# A minibinder for a bacterial winged helix-turn-helix transcriptional regulator

Target, a bacterial winged helix-turn-helix transcriptional regulator: MKKLKVHTAQPSCNPLAKLFEQLSGQWTLYILCVLDTDGSLRFGELRSKVEGISTKVLTERLRMLEAAGIIHRYHEPTIPPKVTYSLTNHGKELSESMEHLCELASRWYGDEKEMAD

Starting binder and first template: SPRRRRRLIAEIIEAFPALIKIIRALMRIRDYLREHPGSGPENRALIEEKRQLQREDKRAERKLERLVKALRELDEADN

Modelled complex:
């Protein structure tokens, strides 16, 4: 079991702000939701499921997400070559955290009685 | 400004779930339309709802980008 080290208290290097920056680009959350829901997908399948995205933008976002460790890119040397994309363990943890955030927001703001103090 | 930072973070935290809900609704409509091809009144209504949600998605994405940029700029100013 590896203990997660949290560095959220530092204003100028806030890890939360960095995470938001990685997730806030156009199409990024859509791509993550599709991979979380539909699993491992080839590029064409992913492009088809993220309706409206261009090939160029999808390529750029996937490179960024792979570099950030949020997705895996698997290359199988078949004929034709098979390349698939899926969430890493970190990507799955992120998706689960976002689901918890959605549920928390519903509880806090659904009744409109939170944060009175 | 610690007060402004907290407000920005709260807005971002609220904006992420809102955007995710829109995306999930788009994915449900996409799946339904692909499994039930046709031009009946139910599908036409869902296509119109999809278009409305796509506009909301674009607006929500721009709002999130502005909030995150504002937070980054605030953090840079505070060192």
């Amino acid at each position: 079991m590896k203990k997660l080290k949290v560095h959220t208290a530092q204003p100028s290097c806030n890890p939360l702000a960095k995470l938001f920056e990685q997730l806030s680009g156009q199409w990024t959350l859509y791509i993550l939701c599709v991979l979380d829901t539909d699993g491992s997908l080839r590029f064409g399948e992913l492009r088809s499921k993220v309706e409206g995205i261009s090939t160029k933008v999808l390529t750029e976002r996937l490179r960024m997400l792979e570099a950030a460790g949020i997705i895996h890119r698997y290359h199988e040397p078949t004929i034709p070559p098979k390349v698939t994309y899926s969430l890493t363990n970190h990507g799955k943890e992120l998706s689960e955290s976002m689901e918890h955030l959605c549920e928390l927001a519903s509880r806090w703001y659904g009744d409109e009685k939170e944060m009175a103090d | 400004s610690p007060r402004r930072r907290r407000r920005l973070i709260a807005e971002i935290i609220e904006a992420f779930p809102a955007l995710i809900k829109i995306i999930r609704a788009l994915m449900r409509i996409r799946d339904y339309l692909r499994e039930h091809p046709g031009s009946g009144p139910e599908n036409r209504a869902l296509i119109e709802e999809k278009r409305q949600l796509q506009r909301e998605d674009k607006r929500a994405e721009r709002k999130l980008e502005r909030l995150v940029k504002a937070l980054r700029e605030l953090d840079e100013a505070d060192n």

All structures and binding outcomes here were computed predictions, with nothing measured experimentally.

## Contacts around the target's Phe20 and Lys49

Swapping in aspartate in place of Arg30 and leucine in place of Val68 left a far weaker predicted binder. Arg30, on the binder's first helix, had hydrogen-bonded to the backbone of target Lys49 and rested against that residue and Glu51, despite the nearby positive charge. Val68, on the second helix, had sat against target Phe20, Glu21 and Ser24. The mutant could not be placed reliably on the target. A short acid beside target Glu51 might have been repelled, but the two substitutions could not be judged separately here.

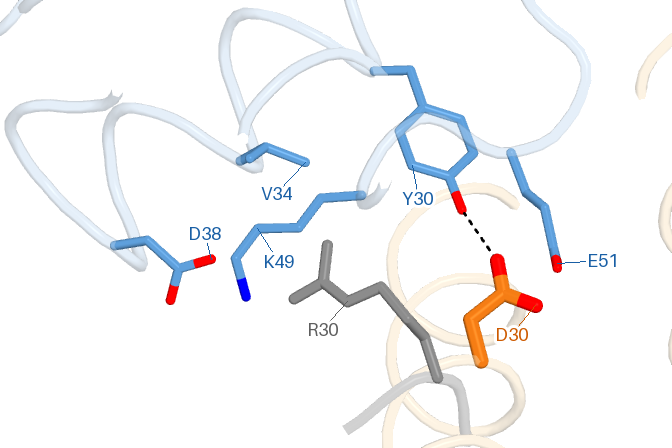
Aspartate in place of binder Arg30 near target Asp38, Lys49 and Glu51, with the old side chain gray, the new one orange and target residues blue. Each close-up shows one of several predicted models, with close polar atoms joined by dashes; a bond that most other predictions lack is treated as absent in the text.

The mutant bearing methionine in place of Val68 fell far below the template in predicted binding. Valine's contacts with target Phe20, Glu21 and Ser24 gave way to an uncertain binding arrangement. Both residues are hydrophobic, so I inferred a problem of shape: a long, unbranched chain might not fit where compact valine had.

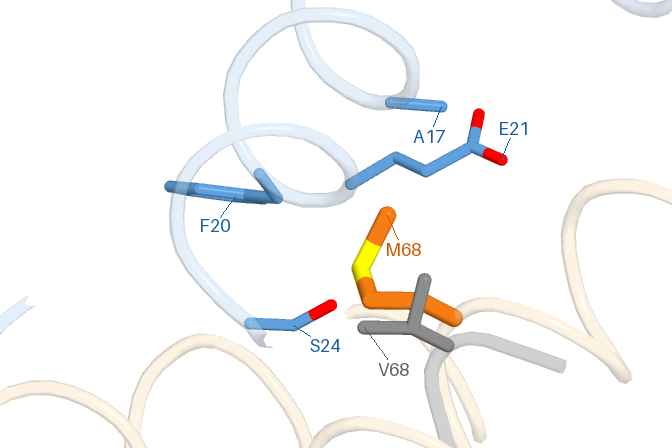
Methionine in place of binder Val68, with target Ala17, Phe20, Glu21 and Ser24.

The prediction for leucine in place of Val68, on its own, was that it greatly weakened binding. Again no dependable complex emerged. Leucine branches one carbon farther from the backbone than valine, which may have put bulk in the wrong spot against target Phe20 and Ser24. This substitution was enough to account for the first mutant's decline, leaving the effect of Asp30 unknown.

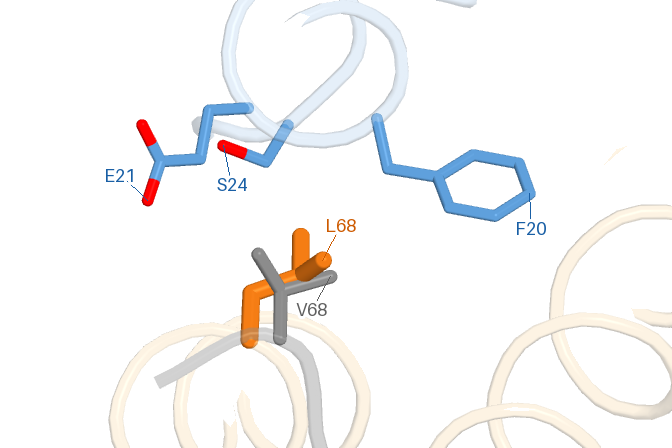
Leucine in place of binder Val68, with target Phe20, Glu21 and Ser24.

Here is what histidine in place of Phe16 and proline in place of Leu64 did: they sharply lowered predicted affinity. Binder Phe16 had nestled among target Phe20, Leu23 and Leu29, while binder Leu64 had leaned on target Ser24. The mutant's position on the target was unresolved. Histidine brings polar atoms into a greasy patch, and proline tends to disrupt a helix, so either could have been responsible.

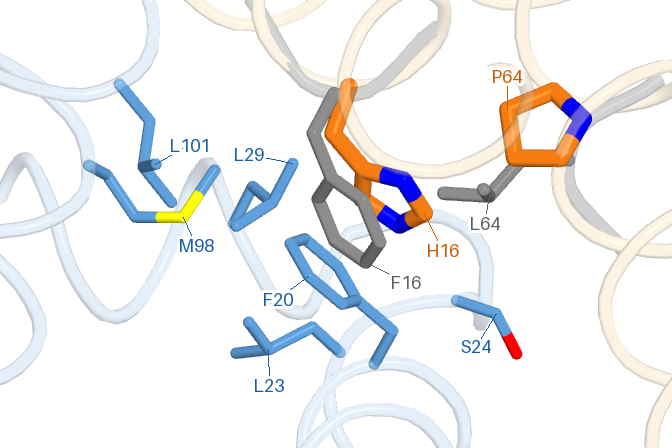
Histidine in place of binder Phe16 and proline in place of Leu64, with target Phe20, Leu23, Ser24 and Leu29.

Introducing methionine in place of Arg30 and lysine in place of Glu61 greatly decreased computed affinity. No trustworthy new contacts could be read. Methionine could not have supplied arginine's hydrogen bond to the target's Lys49 backbone, and lysine reversed the charge of a second-helix residue that had lain against target Gln26. Their separate costs remained unknown.

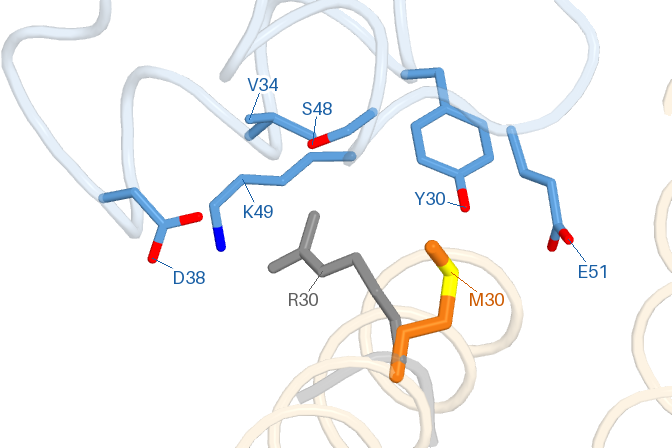
Methionine in place of binder Arg30, with target Asp38, Ser48, Lys49 and Glu51.

Against the target, arginine in place of Phe16, isoleucine in place of Leu26 and aspartate in place of Lys50 made for a much worse predicted binder. This mutant also lacked a convincing placement. Arginine put a charge where phenylalanine had met hydrophobic side chains, and aspartate put an acid where lysine had formed a salt bridge with target Glu51. Both seemed likelier causes than the mild change at binder Leu26, which had only grazed target Tyr30.

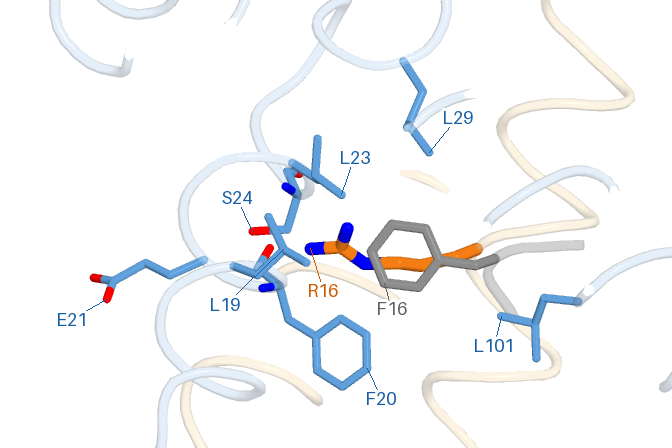
Arginine in place of binder Phe16, with the mutant laid onto the template's pose near target Phe20, Leu23, Leu29 and Leu101.

## The target's loops at Cys13 and Gln26

With aspartate swapped in, in place of Glu61, the binder ended up stronger in the prediction. The shorter acid lay against target Gln26, just as glutamate had. Elsewhere, binder Ile13 lost contact with target Leu101, and binder Glu65 lost its hydrogen bond to the target's Gln26 backbone. These contacts did not explain the gain. The mutant became the template.

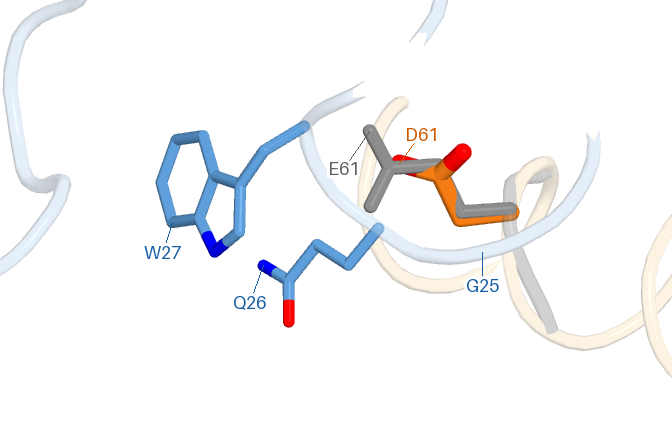
Aspartate in place of binder Glu61, with target Gly25, Gln26 and Trp27.

The mutant bearing glutamate in place of Arg5 and histidine in place of Asp57 outperformed the template in modelled binding. Arg5, early in the first helix, had only brushed target Asn14, whereas glutamate settled against Cys13. Asp57, on the second helix, had had no lasting partner, whereas histidine rested on target Trp27, plausibly because one flat ring suited another.

Binder Arg30 also gained a salt bridge with target Asp38, binder Asp61 a hydrogen bond to the target's Trp27 backbone, and binder Glu65 one to target Gln26. Neither substitution could be credited alone, and both entered the template.

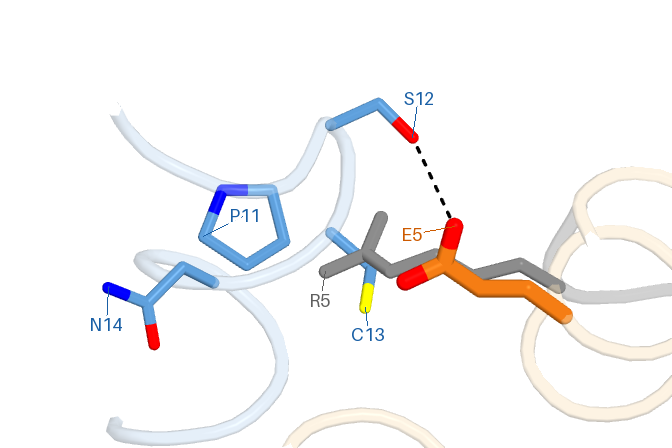
Glutamate in place of binder Arg5, with target Pro11, Ser12, Cys13 and Asn14.

My reading of the prediction for phenylalanine in place of Leu26 and aspartate in place of Glu65 was that they greatly weakened binding. Phenylalanine kept leucine's contact with target Tyr30 and also reached Glu51. Aspartate lost the hydrogen bond to target Gln26 and merely skimmed Ser24 and Gly25. Despite some new contacts elsewhere, binder Arg30 lost its salt bridge with target Asp38, and binder Arg34 its hydrogen bonds to target Ser48. The larger ring may have disturbed this polar cluster, though it was not tested alone.

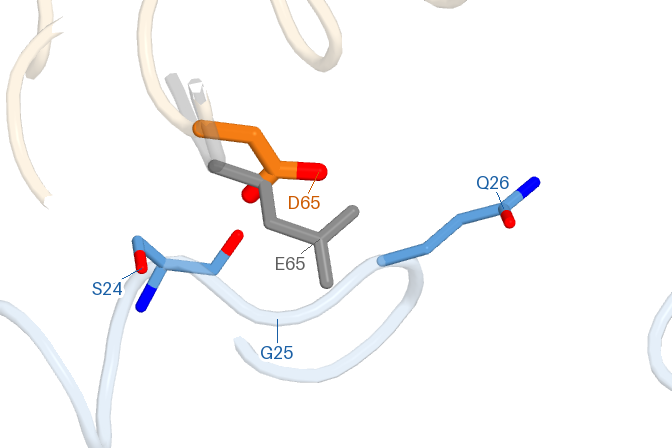
Aspartate in place of binder Glu65, with target Ser24, Gly25 and Gln26.

## The first helix and the target's Met98 to Ala105 stretch

Here is what valine in place of Pro17, lysine in place of Arg24 and alanine in place of Lys58 did: they kept predicted affinity about the same. Valine retained proline's contacts with target Leu101 and Ala105 but not Cys102. Lysine preserved the salt bridge with target Glu99, and binder position 58 had no lasting contact either way. Binder His57 additionally met target Tyr30. The essential chemistry appeared intact, and the template was kept.

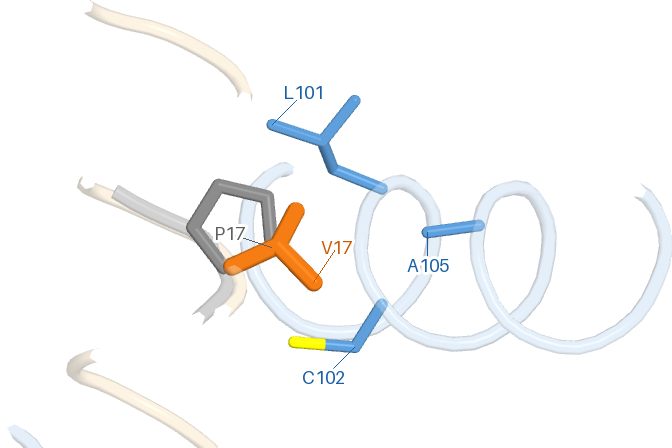
Valine in place of binder Pro17, with target Leu101, Cys102 and Ala105.

Introducing glutamine in place of Lys21 left computed affinity essentially unchanged. Neither side chain engaged the target consistently from this first-helix position, which probably explained why removing the charge mattered little. Binder His57 again reached target Tyr30, but the substitution was not retained.

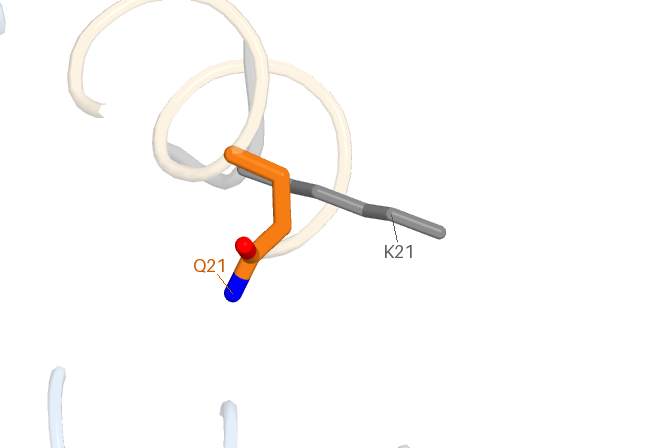
Glutamine in place of binder Lys21, with no target residue near enough to draw.

Against the target, isoleucine in place of Phe16, arginine in place of Ala18 and lysine in place of Arg24 made for a better predicted binder. Phenylalanine had touched target Phe20, Leu23, Leu29 and Met98. Isoleucine kept Phe20 and Met98, gave up the other leucines and reached Leu101, while binder Ile20 regained contact with target Cys33. Lysine held the salt bridge with target Glu99, and binder position 18 stayed without a regular partner.

A smaller hydrophobic residue may have let the helix seat more closely, although no mutant isolated that effect. All three substitutions passed into the template.

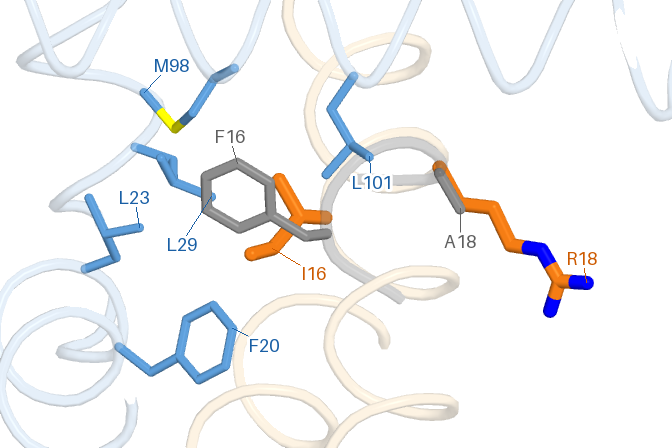
Isoleucine in place of binder Phe16 and arginine in place of Ala18, with target Phe20, Leu23, Leu29, Met98 and Leu101.

## The second helix and the edges of the interface

After swapping in tyrosine in place of His57 and isoleucine in place of Val68, the mutant was predicted to bind much like the template, which stayed. Tyrosine lay against target Trp27 and Tyr30, as histidine had. Isoleucine kept target Phe20 and Ser24 and traded Glu21 for Leu23. Binder Ile13 reached target Phe20 and binder Glu65 reached Gly25, while binder Leu64 left Ser24. Isoleucine, like valine, branches right next to the backbone, which may explain why it was tolerated here when leucine and methionine had not been in the starting binder.

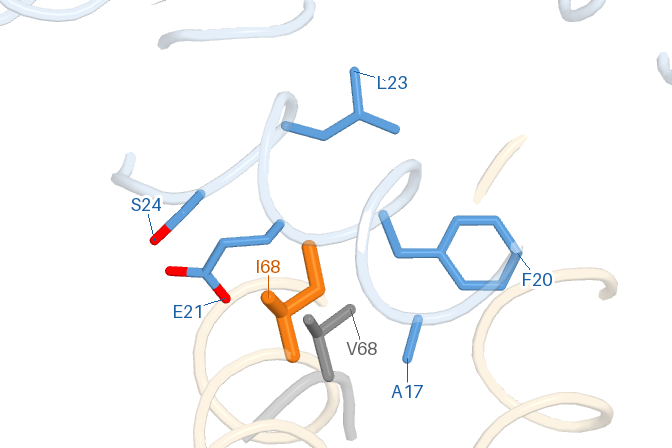
Isoleucine in place of binder Val68, with target Phe20, Glu21, Leu23 and Ser24.

The mutant bearing glutamate in place of Arg7 and glutamate in place of Asp61 performed like the template in the prediction and was set aside. Binder position 7 made no sustained contact with either charge. Glu61 matched aspartate's contact with target Gln26 and its hydrogen bond to the Trp27 backbone. Binder Ile9 and Arg72 gained packing against target Cys13 and Glu21, respectively. Either acid seemed to serve in this setting, so aspartate's earlier advantage did not look general.

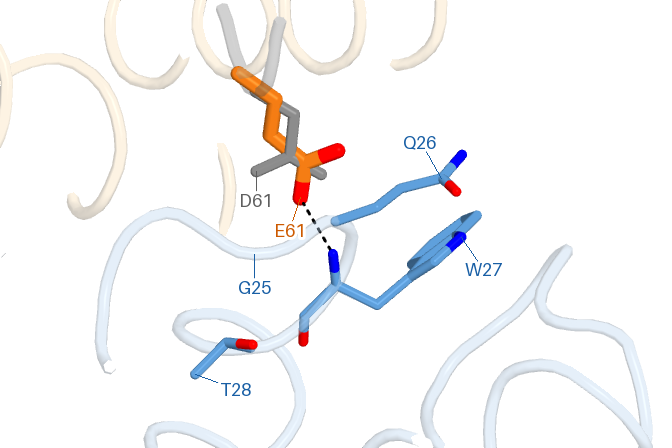
Glutamate in place of binder Asp61, with target Gly25, Gln26, Trp27 and Thr28.

For tyrosine in place of Leu19, leucine in place of Lys24 and glutamine in place of Glu65, the computed verdict was weaker binding. Tyrosine kept leucine's contact with target Leu29, and glutamine, like glutamate, only skimmed target Ser24 and Gln26. Leucine at position 24 lost the salt bridge with target Glu99, and binder Ile16 slipped away from target Met98. The missing charge pair was the most evident suspect, though the bulkier tyrosine could have contributed.

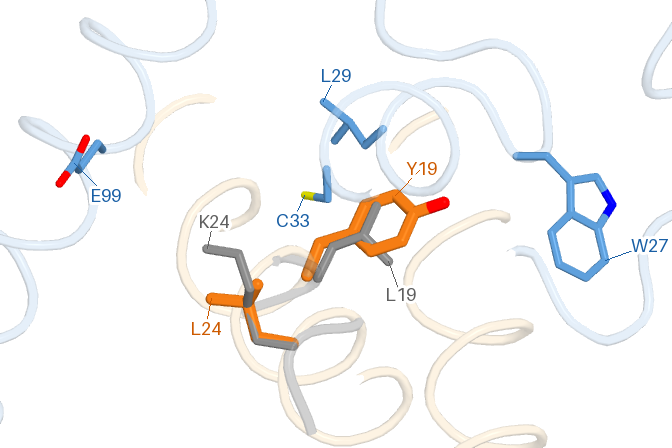
Tyrosine in place of binder Leu19 and leucine in place of Lys24, with target Trp27, Leu29, Cys33 and Glu99.

Here is what lysine in place of Arg62, leucine in place of Glu65 and tyrosine in place of Asp75 did: they left modelled affinity roughly level. Lysine grazed target Gln26, as arginine had. Leucine made firmer contact with target Ser24, and tyrosine lay against Cys13 and Ala17, where aspartate had just brushed Cys13 and Asn14. Added packing at the rim evidently brought no net benefit, and the template stood.

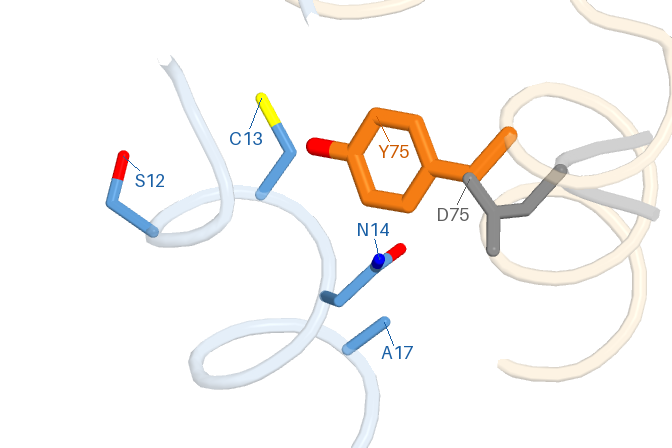
Tyrosine in place of binder Asp75, with target Cys13, Asn14 and Ala17.

Introducing methionine in place of Ile13, tyrosine in place of Arg62 and serine in place of Asn79 left predicted affinity about where it was. Methionine kept target Leu101 and added Phe20, while tyrosine still only grazed target Gln26. At the binder's tail, serine gave up asparagine's contact with target Pro11 and lightly touched Gln10. The changes may have been minor or may have offset each other, and none was kept.

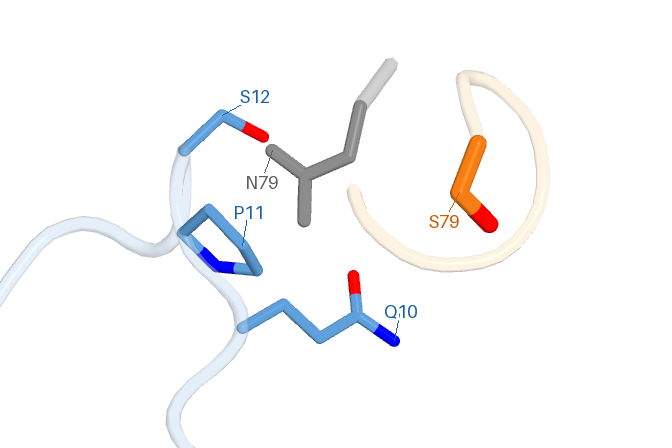
Serine in place of binder Asn79, with target Gln10, Pro11 and Ser12.

Against the target, isoleucine in place of His57 and glutamate in place of Asn79 made for a worse predicted binder. Isoleucine lost histidine's contacts with target Trp27 and Tyr30, and glutamate left target Pro11 for a faint touch on Lys5. Because the serine mutant had lost the Pro11 contact without net harm, I suspected the missing ring at position 57, though the substitutions were not separated.

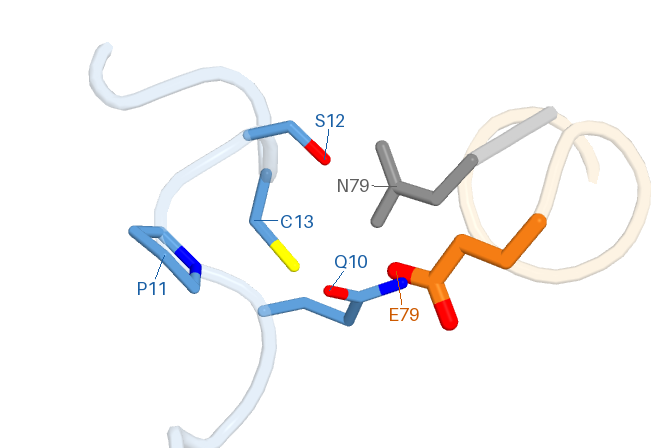
Glutamate in place of binder Asn79, with target Gln10, Pro11, Ser12 and Cys13.

## The whole interface

The best design overall was the template carrying Glu5, Ile16, Arg18, Lys24, His57 and Asp61: SPRRERRLIAEIIEAIPRLIKIIKALMRIRDYLREHPGSGPENRALIEEKRQLQREHKRADRKLERLVKALRELDEADN

It was predicted to bind far better than the starting binder, with a confidently modelled interface.

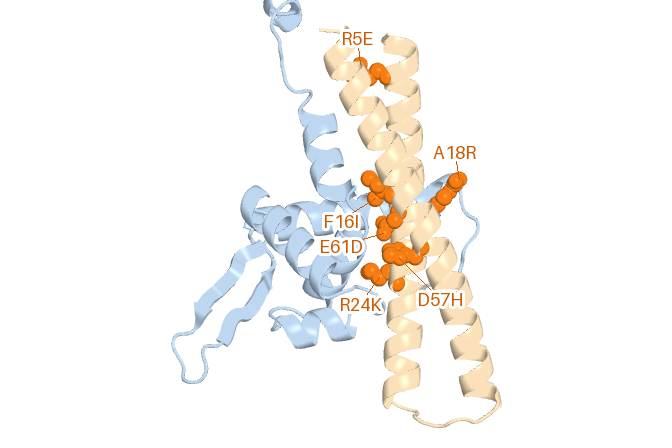
The final complex, with the target pale blue, the binder pale orange and side chains that differ from the start as orange spheres.

The predictions favored a hydrophobic face on the binder's first helix. Ile12, Ile13, Ile16, Pro17, Leu19, Ile20, Ile23 and Met27 covered the target surface formed by Phe20, Leu29, Tyr30, Cys33, Val34, Met98, Leu101, Cys102 and Ala105. Isoleucine or phenylalanine suited binder position 16, while mutants with histidine or arginine there fared badly, always alongside other substitutions.

Around that face, the predictions favored positive side chains opposite the target's acids: lysine or arginine at 24 for target Glu99, Arg30 for target Asp38, and Arg34 and Lys50 for target Glu51. Binder Lys21 and Arg72 also paired with target Glu112 and Glu21, respectively, and binder Glu5 hydrogen-bonded to target Asn14. On the second helix, the preferred side chains were an aromatic ring at 57 against target Trp27 and Tyr30, an acid at 61 by the target's Trp27 backbone, and valine or isoleucine at 68 against target Phe20.

The clearest things to avoid were leucine and methionine at binder position 68, each predicted to be very damaging alone. Combined substitutions also argued, less directly, against proline at 64, phenylalanine at 26, losing the ring at 57, and removing the positive charge at 24, 30 or 50.